Nanobody swaps against a putative Nocardiopsaceae regulator/kinase

Target sequence: MAFSDTASADLRRRIIDDIRALADFLDLNPDLPLGPHTRVEMVYFPHTDTEDEAFDEVADVAALLGRIPAWEGEHYVVEHTHGAGRYRAVAIPDDVRAAYRAWLTYTGHVRPD

Starting nanobody (VHH) sequence: EVQLQASGGGLVQAGGSLRLSCAASRSIDEMRLMGWYRQAPGKQRELVASIARSGRTYYPDSVKGRFAISRDNAENTVYLQMNSLKPEDTAVYYCNTLDRLFFEFWGQGTQVTVSS

The predicted pose of the binder on its target:
């Protein structure tokens, strides 16, 4: 239903207008380089009390987009791509980061369990 | 391990209806996203409906307004109600789920054949 960290209606409109204005700026300044691998990304990060809630928000975005979320490294991600542009919803599990950090710094100790 | 059992397929005349069922071996409250896909001979598998744990749903334009996905947590079952069926809907239909640990599980297919 509601997403945890959305802009007000006015700010949302301004963000969209700013994206359009940036495109116009590039169109008016053709000497600025755009390479064949140039990408534009817009990213939504859930701001929730638990990581489980954040993952459920990514699944909700997946349903809105008709997509399947997937892991990209330590990020749980769903995206919509339109040419060089993409919209993404991203959640990062805290426990995965903590486990990885502990594993990297381990010396001389056997991991319990 | 989640086991999914899809059923309810069959032969139906154009304009008719069918209801597909996908029974899960574990609580569907654990599933972040459940979906129905179809694959016709010589075509790629395509998503025809999905439902998130929140109840939010998705349908592509080809089936929107004709298909409805729903879930019954008490029976651990997800349904696909297919109305106003067309010969183009003829396919093997599969259900899948993405569990809380993000593993993807697929059911066996059930054949839907729509005659003109």
């Amino acid at each position: 239903m509601a997403f945890s960290d959305t802009a007000s209606a006015d700010l949302r409109r301004r963000i969209i207008d700013d994206i359009r204005a940036l495109a116009d700026f590039l169109d008016l300044n053709p000497d600025l380089p755009l390479g064949p691998h140039t990408r534009v990304e817009m990213v939504y990060f859930p701001h929730t009390d638990t990581e489980d809630e954040a993952f459920d928000e990514v699944a909700d975005v997946a349903a809105l987009l008709g997509r399947i979320p997937a892991w990209e490294g330590e990020h749980y991600v769903v995206e919509h791509t339109h040419g060089a542009g993409r919209y993404r919803a991203v959640a990062i599990p805290d426990d995965v980061r903590a486990a990885y950090r502990a594993w990297l710094t381990y010396t001389g100790h056997v991991r319990p369990d | 391990e989640v086991q999914l059992q899809a059923s309810g397929g069959g032969l139906v005349q154009a304009g008719g209806s069918l209801r597909l069922s996908c029974a899960a071996s574990r609580s569907i409250d654990e599933m972040r996203l459940m979906g129905w896909y179809r694959q016709a001979p010589g075509k790629q598998r395509e998503l025809v409906a999905s439902i998130a744990r929140s109840g939010r749903t998705y349908y592509p334009d080809s089936v929107k307004g004709r298909f409805a996905i729903s879930r019954d947590n008490a029976e651990n079952t997800v349904y696909l109600q297919m109305n106003s069926l067309k010969p183009e809907d003829t396919a093997v239909y599969y259900c899948n789920t993405l569990d809380r640990l993000f593993f993807e599980f697929w059911g066996q297919g059930t054949q839907v054949t729509v005659s003109s």

The target was a putative fused transcriptional regulator/phosphomethylpyrimidine kinase from Nocardiopsaceae, possibly just one domain of it. Structures and binding effects alike were a model's predictions, not measurements. Residues are numbered sequentially along each chain, not by an antibody scheme.

The site comprised a target helix bearing Asp52, Phe55, Asp56 and Asp60, the following loop through Pro69, strand residues Trp71 and Tyr76, and the N-terminus. Initially, binder Arg32 (CDR1), Arg53 (CDR2) and Arg100 (CDR3) formed salt bridges to the helix. The rest of CDR2 lay around target Asp60 and Ala63, while CDR3 reached Pro69 and the aromatic residues. Each round was compared with the parent sequence, the best design up to that point.

Round 1. S50V+S54L was predicted to destabilize the complex. In CDR2, binder Ser50 had only grazed target Ala63, while Ser54 had hydrogen-bonded to target Asp60. The variant could not be placed confidently. Leucine's side chain cannot donate that bond, which may have contributed. The parent sequence was kept.

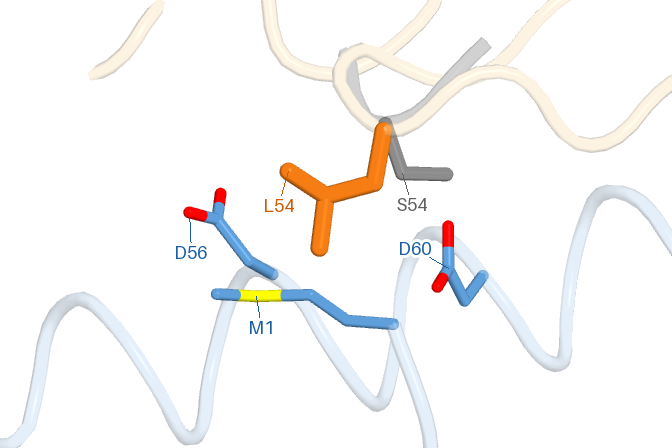
S54L near target Met1, Asp56 and Asp60, with the old side chain gray, the new one orange and target residues blue. In every panel, a dashed line is a polar contact in that particular model; the text goes by what most predictions agree on, which may be fewer bonds.

Round 2. With R56F+F102L, binding was expected to stay about the same. In CDR2, binder Phe56 gave up arginine's hydrogen bond to the target Met1 backbone and its Ala63 contact, but lay against Met1, Phe3, Asp60 and Leu64. In CDR3, Leu102 kept target Trp71 and Tyr76 but lost Phe55. Nonpolar packing may have offset the missing bond. Neither swap was retained.

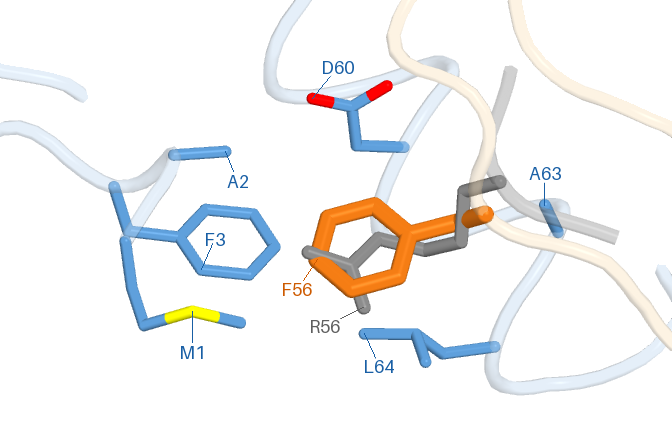
R56F among target Met1, Phe3, Asp60 and Leu64.

Round 3. The computed call on A52S+F102N was favorable. In CDR2, binder Ser52 added a hydrogen bond to target Asp60, which alanine had merely touched. Asn102 traded contact with target Phe55 and Trp71 for hydrogen bonds to Tyr76 and the Pro69 backbone, and binder Arg32 gained contact with Tyr76. Both small polar residues apparently found partners, though their contributions could not be separated. This became the parent sequence.

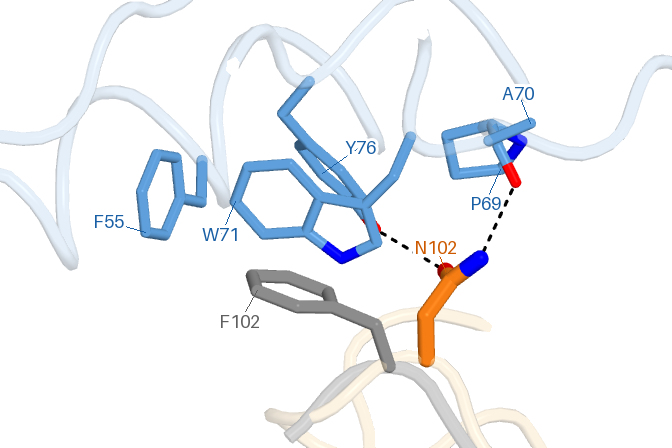
F102N beside target Phe55, Pro69, Trp71 and Tyr76.

Round 4. Once R53Y+R100K was in the sequence, predicted affinity was far lower. Binder Arg53 had paired with target Asp52 and Asp56, and Arg100 with Asp52. No reliable binding mode emerged. Tyrosine removed a charge and lysine offers fewer hydrogen-bond donors than arginine, so either could have loosened the hold on this acidic patch. The pair was dropped.

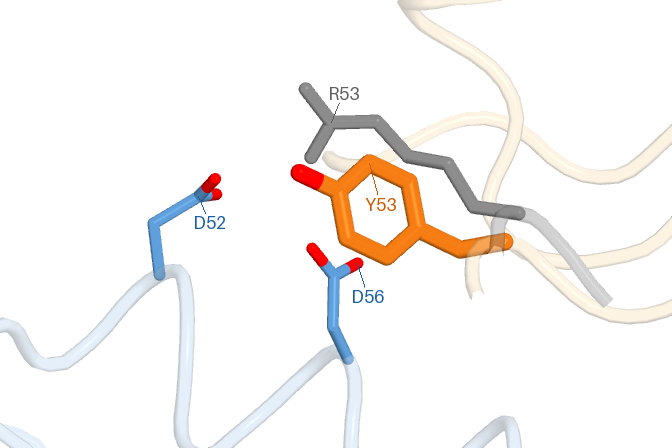
R53Y laid onto the parent's pose, near target Asp52 and Asp56.

Round 5. In summary, R56N+N102M was a large predicted setback. Binder Asn56 reached only target Leu64, losing Met1, Phe3 and Asp60. Met102 rested on target Pro69 and Tyr76 without asparagine's hydrogen bonds. Position 56 seemed too short to span its patch, and position 102 had lost its polar partners. Both swaps were discarded.

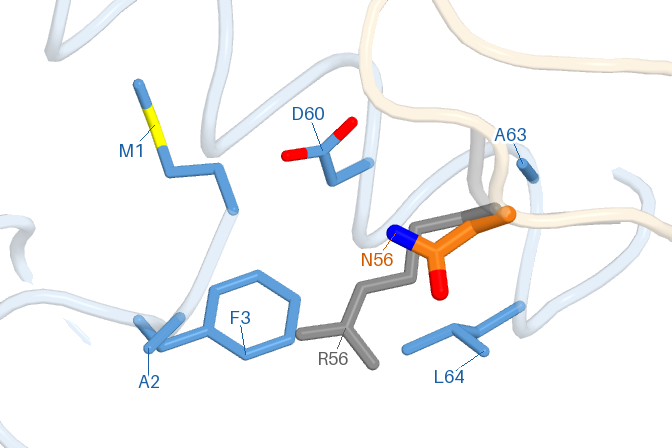
R56N near target Met1, Phe3, Asp60 and Leu64.

Round 6. R32K+L98I strongly destabilized the modelled complex. Binder Arg32 had bridged target Asp52 and Asp56, hydrogen-bonded to the Asp52 backbone and leaned on Phe55 and Tyr76. Leu98, in CDR3, had covered target Pro69. The variant's position was uncertain. Despite conserving charge and hydrophobicity, the swaps may have spoiled a fit that depended on shape. The parent sequence stood.

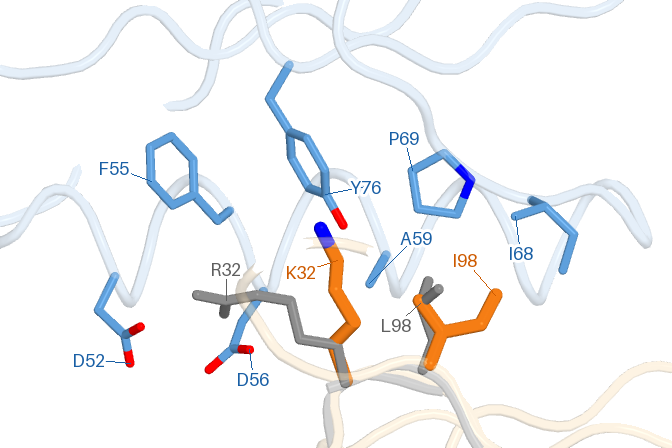
R32K+L98I laid onto the parent's pose, near target Asp52, Asp56 and Pro69.

Round 7. S54K+R56D was expected to compromise binding. Binder Lys54 replaced serine's hydrogen bond to target Asp60 with a salt bridge. Binder Asp56, however, lost target Phe3 and the bond to the Met1 backbone, and put a negative charge near Asp60. That repulsion and lost contact plausibly outweighed the new bridge. Neither swap was kept.

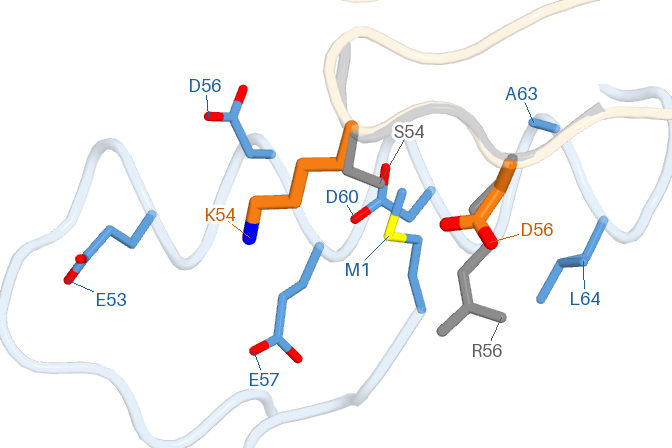
S54K+R56D around target Met1, Asp60 and Leu64.

Round 8. The prediction for S50D+N102K was strongly unfavorable. Binder Ser50 had sat at the edge of target Ala63, and Asn102 had bonded to Pro69 and Tyr76. With no dependable pose, the cause stayed open. An acid near an already acidic helix, or a long cation in asparagine's niche, could each have been costly. The parent sequence was unchanged.

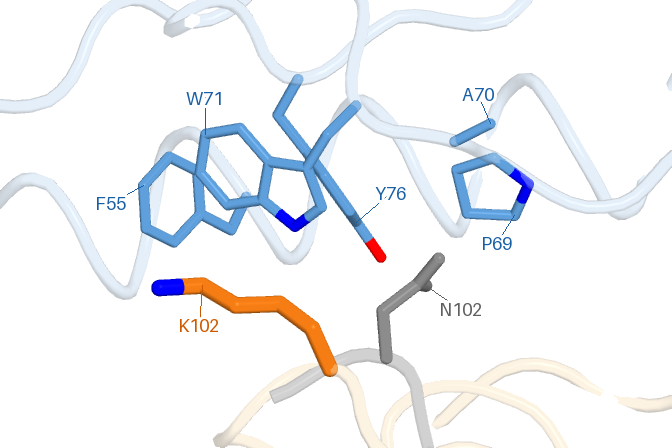
N102K near target Pro69, Trp71 and Tyr76.

Round 9. With S54G+Y58I in place, expected affinity was much lower. Binder Gly54 hydrogen-bonded through its backbone to target Met1 and Asp60. In CDR2, Ile58 contacted target Ala63 and Leu64, whereas tyrosine had covered Leu65 and Gly66. The contacts did not clearly explain so large a drop, although glycine's flexibility or the missing ring may have mattered. The pair was set aside.

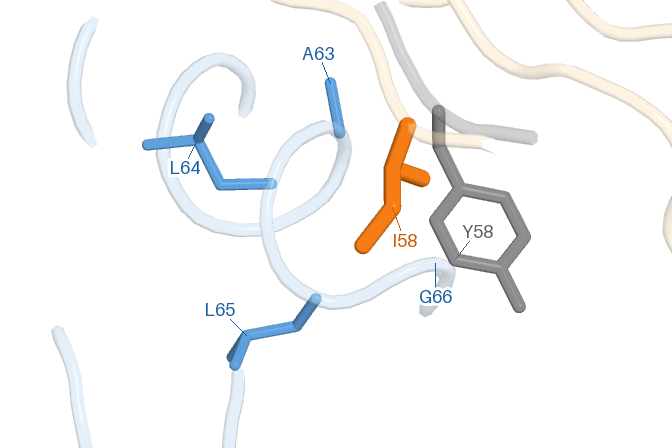
Y58I beside target Ala63, Leu64, Leu65 and Gly66.

Round 10. R32I+R56K amounted to a predicted setback. Binder Ile32 touched target Phe55, Ala59 and Tyr76 but lost the salt bridges to Asp52 and Asp56, and binder Arg53 also let go of Asp52. Lys56 kept the bond to the target Met1 backbone but lost Leu64. A new bridge from binder Arg100 to target Glu51 apparently did not compensate. The swaps were not retained.

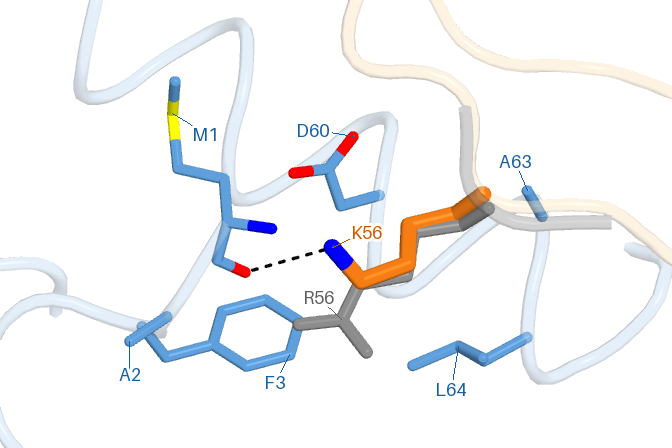
R56K among target Met1, Phe3, Asp60 and Leu64.

Round 11. L33Y+L98Q was computed to destabilize the complex severely. Binder Leu33, in CDR1, had rested on target Ala63, and Leu98 on Pro69. The model found no convincing placement for the variant. A bulky ring and a polar amide may have suited these small nonpolar surfaces poorly. Both leucines stayed.

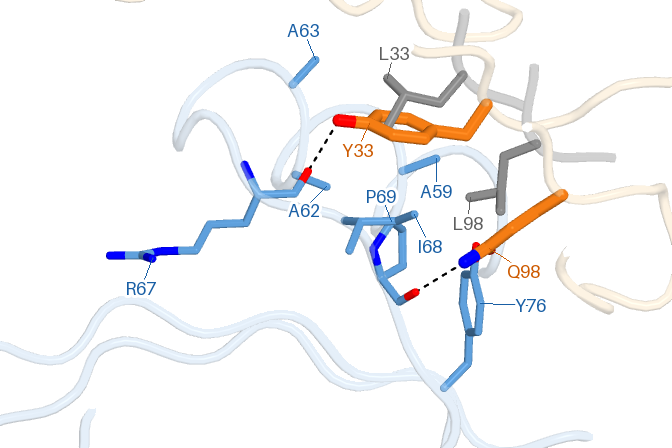
L33Y+L98Q near target Ala63, Ile68 and Pro69.

Round 12. With R32A+L98I, predicted binding was badly compromised, and the pose was again unresolved. Alanine could not reproduce binder Arg32's bridges to target Asp52 and Asp56. Because this round shared L98I with round 6, a poor fit of the branched isoleucine against target Pro69 was also possible. The parent sequence was kept.

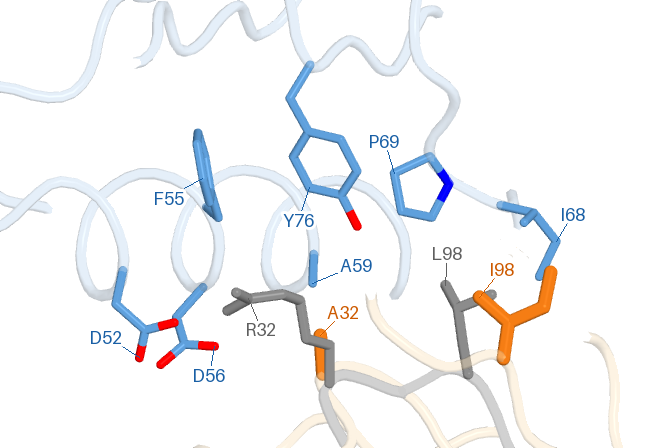
R32A+L98I laid onto the parent's pose, near target Asp52, Phe55, Asp56 and Pro69.

Round 13. The computed verdict on S52N+L98A was strongly unfavorable. Binder Ser52 had fitted against target Asp60 and hydrogen-bonded to it, while Leu98 had covered Pro69. No trustworthy complex was obtained. Asparagine may have crowded the helix, and alanine may have left a gap over the proline. Both were discarded.

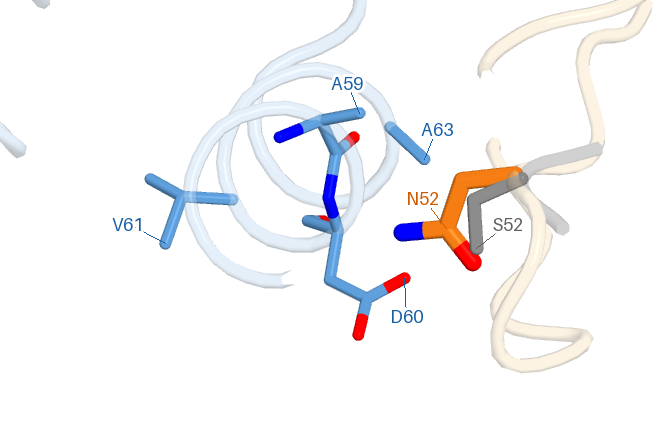
S52N laid onto the parent's pose, near target Ala59, Asp60 and Ala63.

Round 14. After R53N+N102F, predicted affinity was lower. Binder Asn53 only brushed target Asp56, where arginine had bridged both Asp52 and Asp56. Phe102 recovered its original aromatic contacts at the expense of the bonds to target Pro69 and Tyr76. Binder Arg100 picked up Asp56, but that seemed insufficient to cover the polar losses. The parent sequence stood.

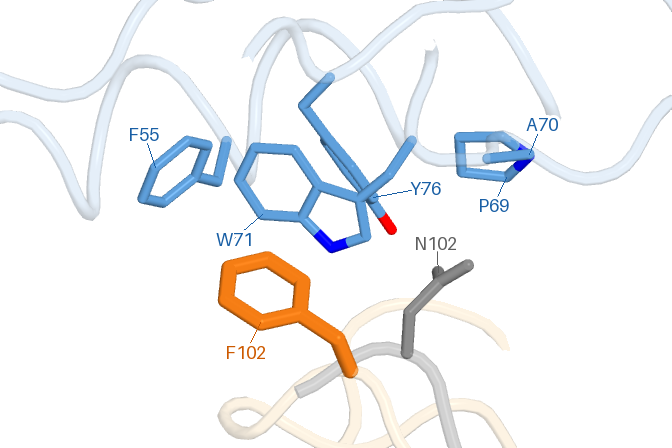
N102F beside target Phe55, Pro69, Trp71 and Tyr76.

Round 15. R32Y+T57V came out as a major predicted setback, with no confidently modelled interface. Binder Thr57, in CDR2, had scarcely reached target Ala63, whereas Arg32 had engaged Asp52, Asp56, Phe55 and Tyr76. Losing the arginine was therefore the likelier cause, though it was not isolated. Neither swap was carried forward.

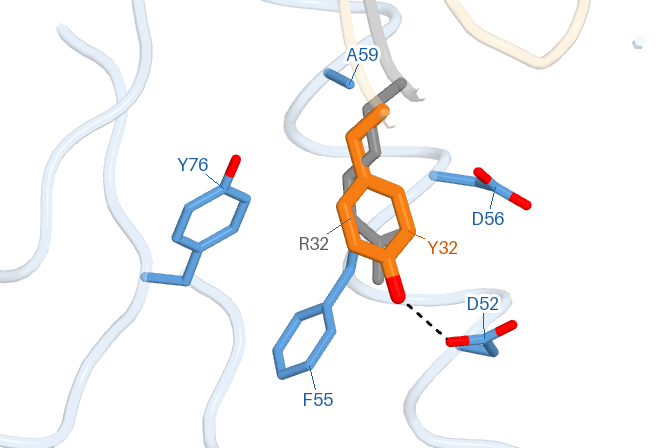
R32Y near target Asp52, Phe55, Asp56 and Tyr76.

Round 16. L101R+E104Q, both in CDR3, was predicted to stabilize the complex. Binder Leu101 had skimmed target Trp71, and Arg101 hydrogen-bonded to it through its own backbone. Gln104 just reached target Ile68, where glutamate had made no steady contact. Binder Arg32 also gained Ala59, and Leu98 gained Ile68. The new side chains did little directly, so a more positive charge facing an acidic target, or a resettled loop, may have been responsible. This became the parent sequence.

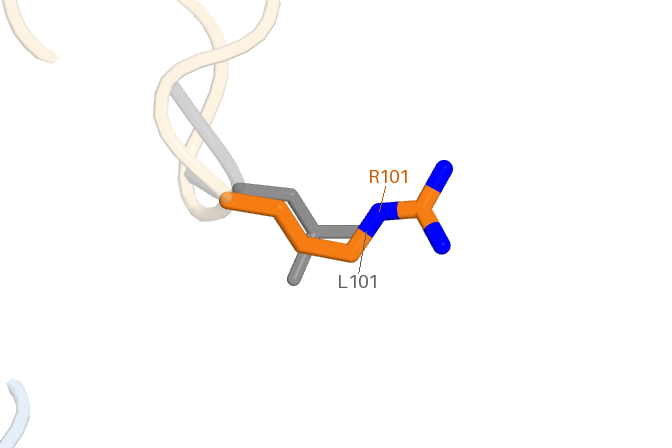
L101R, with no target residue close enough to be drawn.

Round 17. With S54R+R56F, binding was predicted to improve. Binder Arg54 upgraded serine's hydrogen bond with target Asp60 to a salt bridge, bonded to the Ala2 backbone and lay against Met1. Phe56 lost the Met1 backbone bond but packed against Met1, Phe3, Asp60 and Leu64. R56F had been part of a neutral pair in round 2, so the gain may have come from dividing the work, with charge at 54 and nonpolar bulk at 56. Both swaps entered the parent sequence.

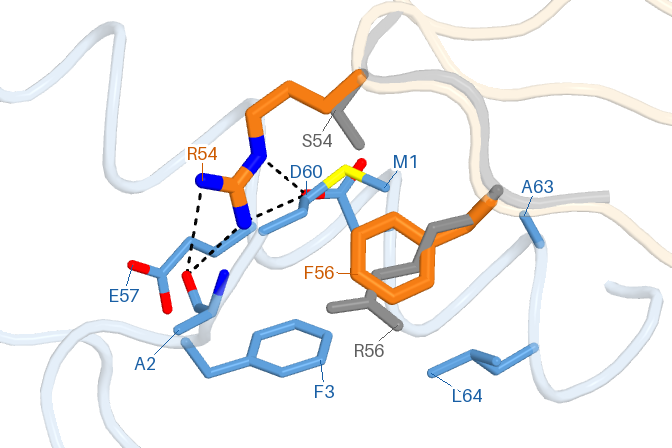
S54R+R56F among target Met1, Ala2, Phe3, Asp60 and Leu64.

Round 18. The modelled effect of R32I+N102D was unfavorable. Binder Ile32 kept target Phe55 and Ala59 but lost Tyr76 and both aspartates. Asp102 exchanged the bonds to target Pro69 and Tyr76 for contact with Ala70 and a bond to the Trp71 backbone. The lost salt bridges and added negative charge were both plausible costs. The pair was dropped.

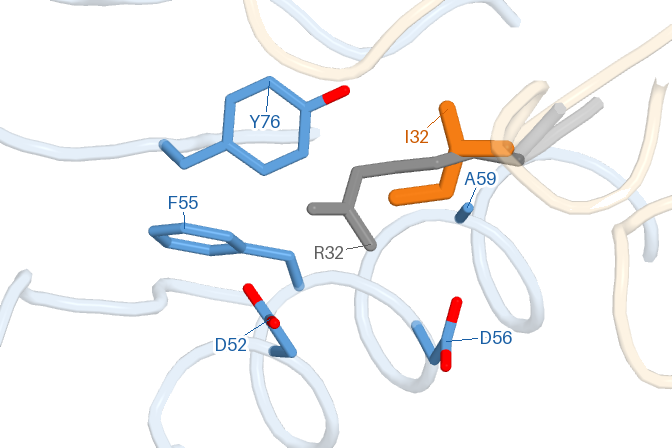
R32I near target Asp52, Phe55, Asp56 and Ala59.

Round 19. With R32Y+R54M, expected affinity fell sharply. Binder Tyr32 hydrogen-bonded to target Asp52 and touched Phe55 and Asp56. Met54 lay against target Met1, Asp56 and Asp60 but lost the Ala2 backbone bond. Neither could form a salt bridge, suggesting that neutral contact was a poor substitute along this helix. The parent sequence was kept.

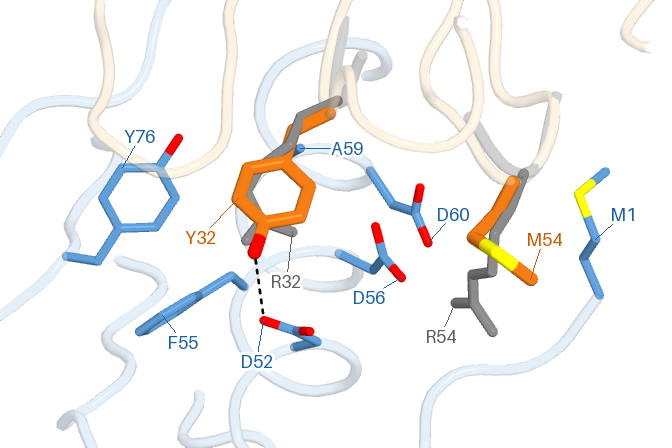
R32Y+R54M near target Met1, Asp52, Asp56 and Asp60.

The best design came from round 17 and carried A52S+S54R+R56F+L101R+F102N+E104Q. Its interface was confidently modelled, and it was predicted to bind far better than the starting nanobody.

Final sequence: EVQLQASGGGLVQAGGSLRLSCAASRSIDEMRLMGWYRQAPGKQRELVASISRRGFTYYPDSVKGRFAISRDNAENTVYLQMNSLKPEDTAVYYCNTLDRRNFQFWGQGTQVTVSS

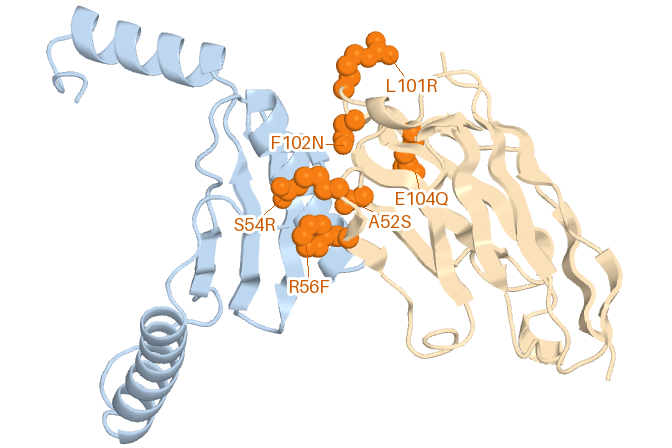
The final complex, with the target pale blue, the binder pale orange and side chains that differ from the start as orange spheres.

Because every swap came in a pair, preferences at single positions remained inferences. Above all, the predictions favored arginines along the acidic helix: binder Arg32 for target Asp52 and Asp56, Arg53 for Asp56, Arg100 for Asp52, and Arg54 for Asp60. They also favored compact hydrogen-bonding residues, with binder Ser52 at target Asp60 and Asn102 at Tyr76 and the Pro69 backbone. Nonpolar contact came from binder Phe56 on target Met1, Phe3 and Leu64, Tyr58 on Leu65 and Gly66, framework Leu47 on Gly66, Leu33 on Ala63 and Ile68, and Leu98 on Ile68 and Pro69. A more positive CDR3, with Arg101 and Gln104, was favored too. The predictions argued against replacing binder Arg32 or Leu98, even conservatively, removing charge from Arg53 or Arg54, putting a short polar residue at 56, and introducing aspartate at 50, 56 or 102.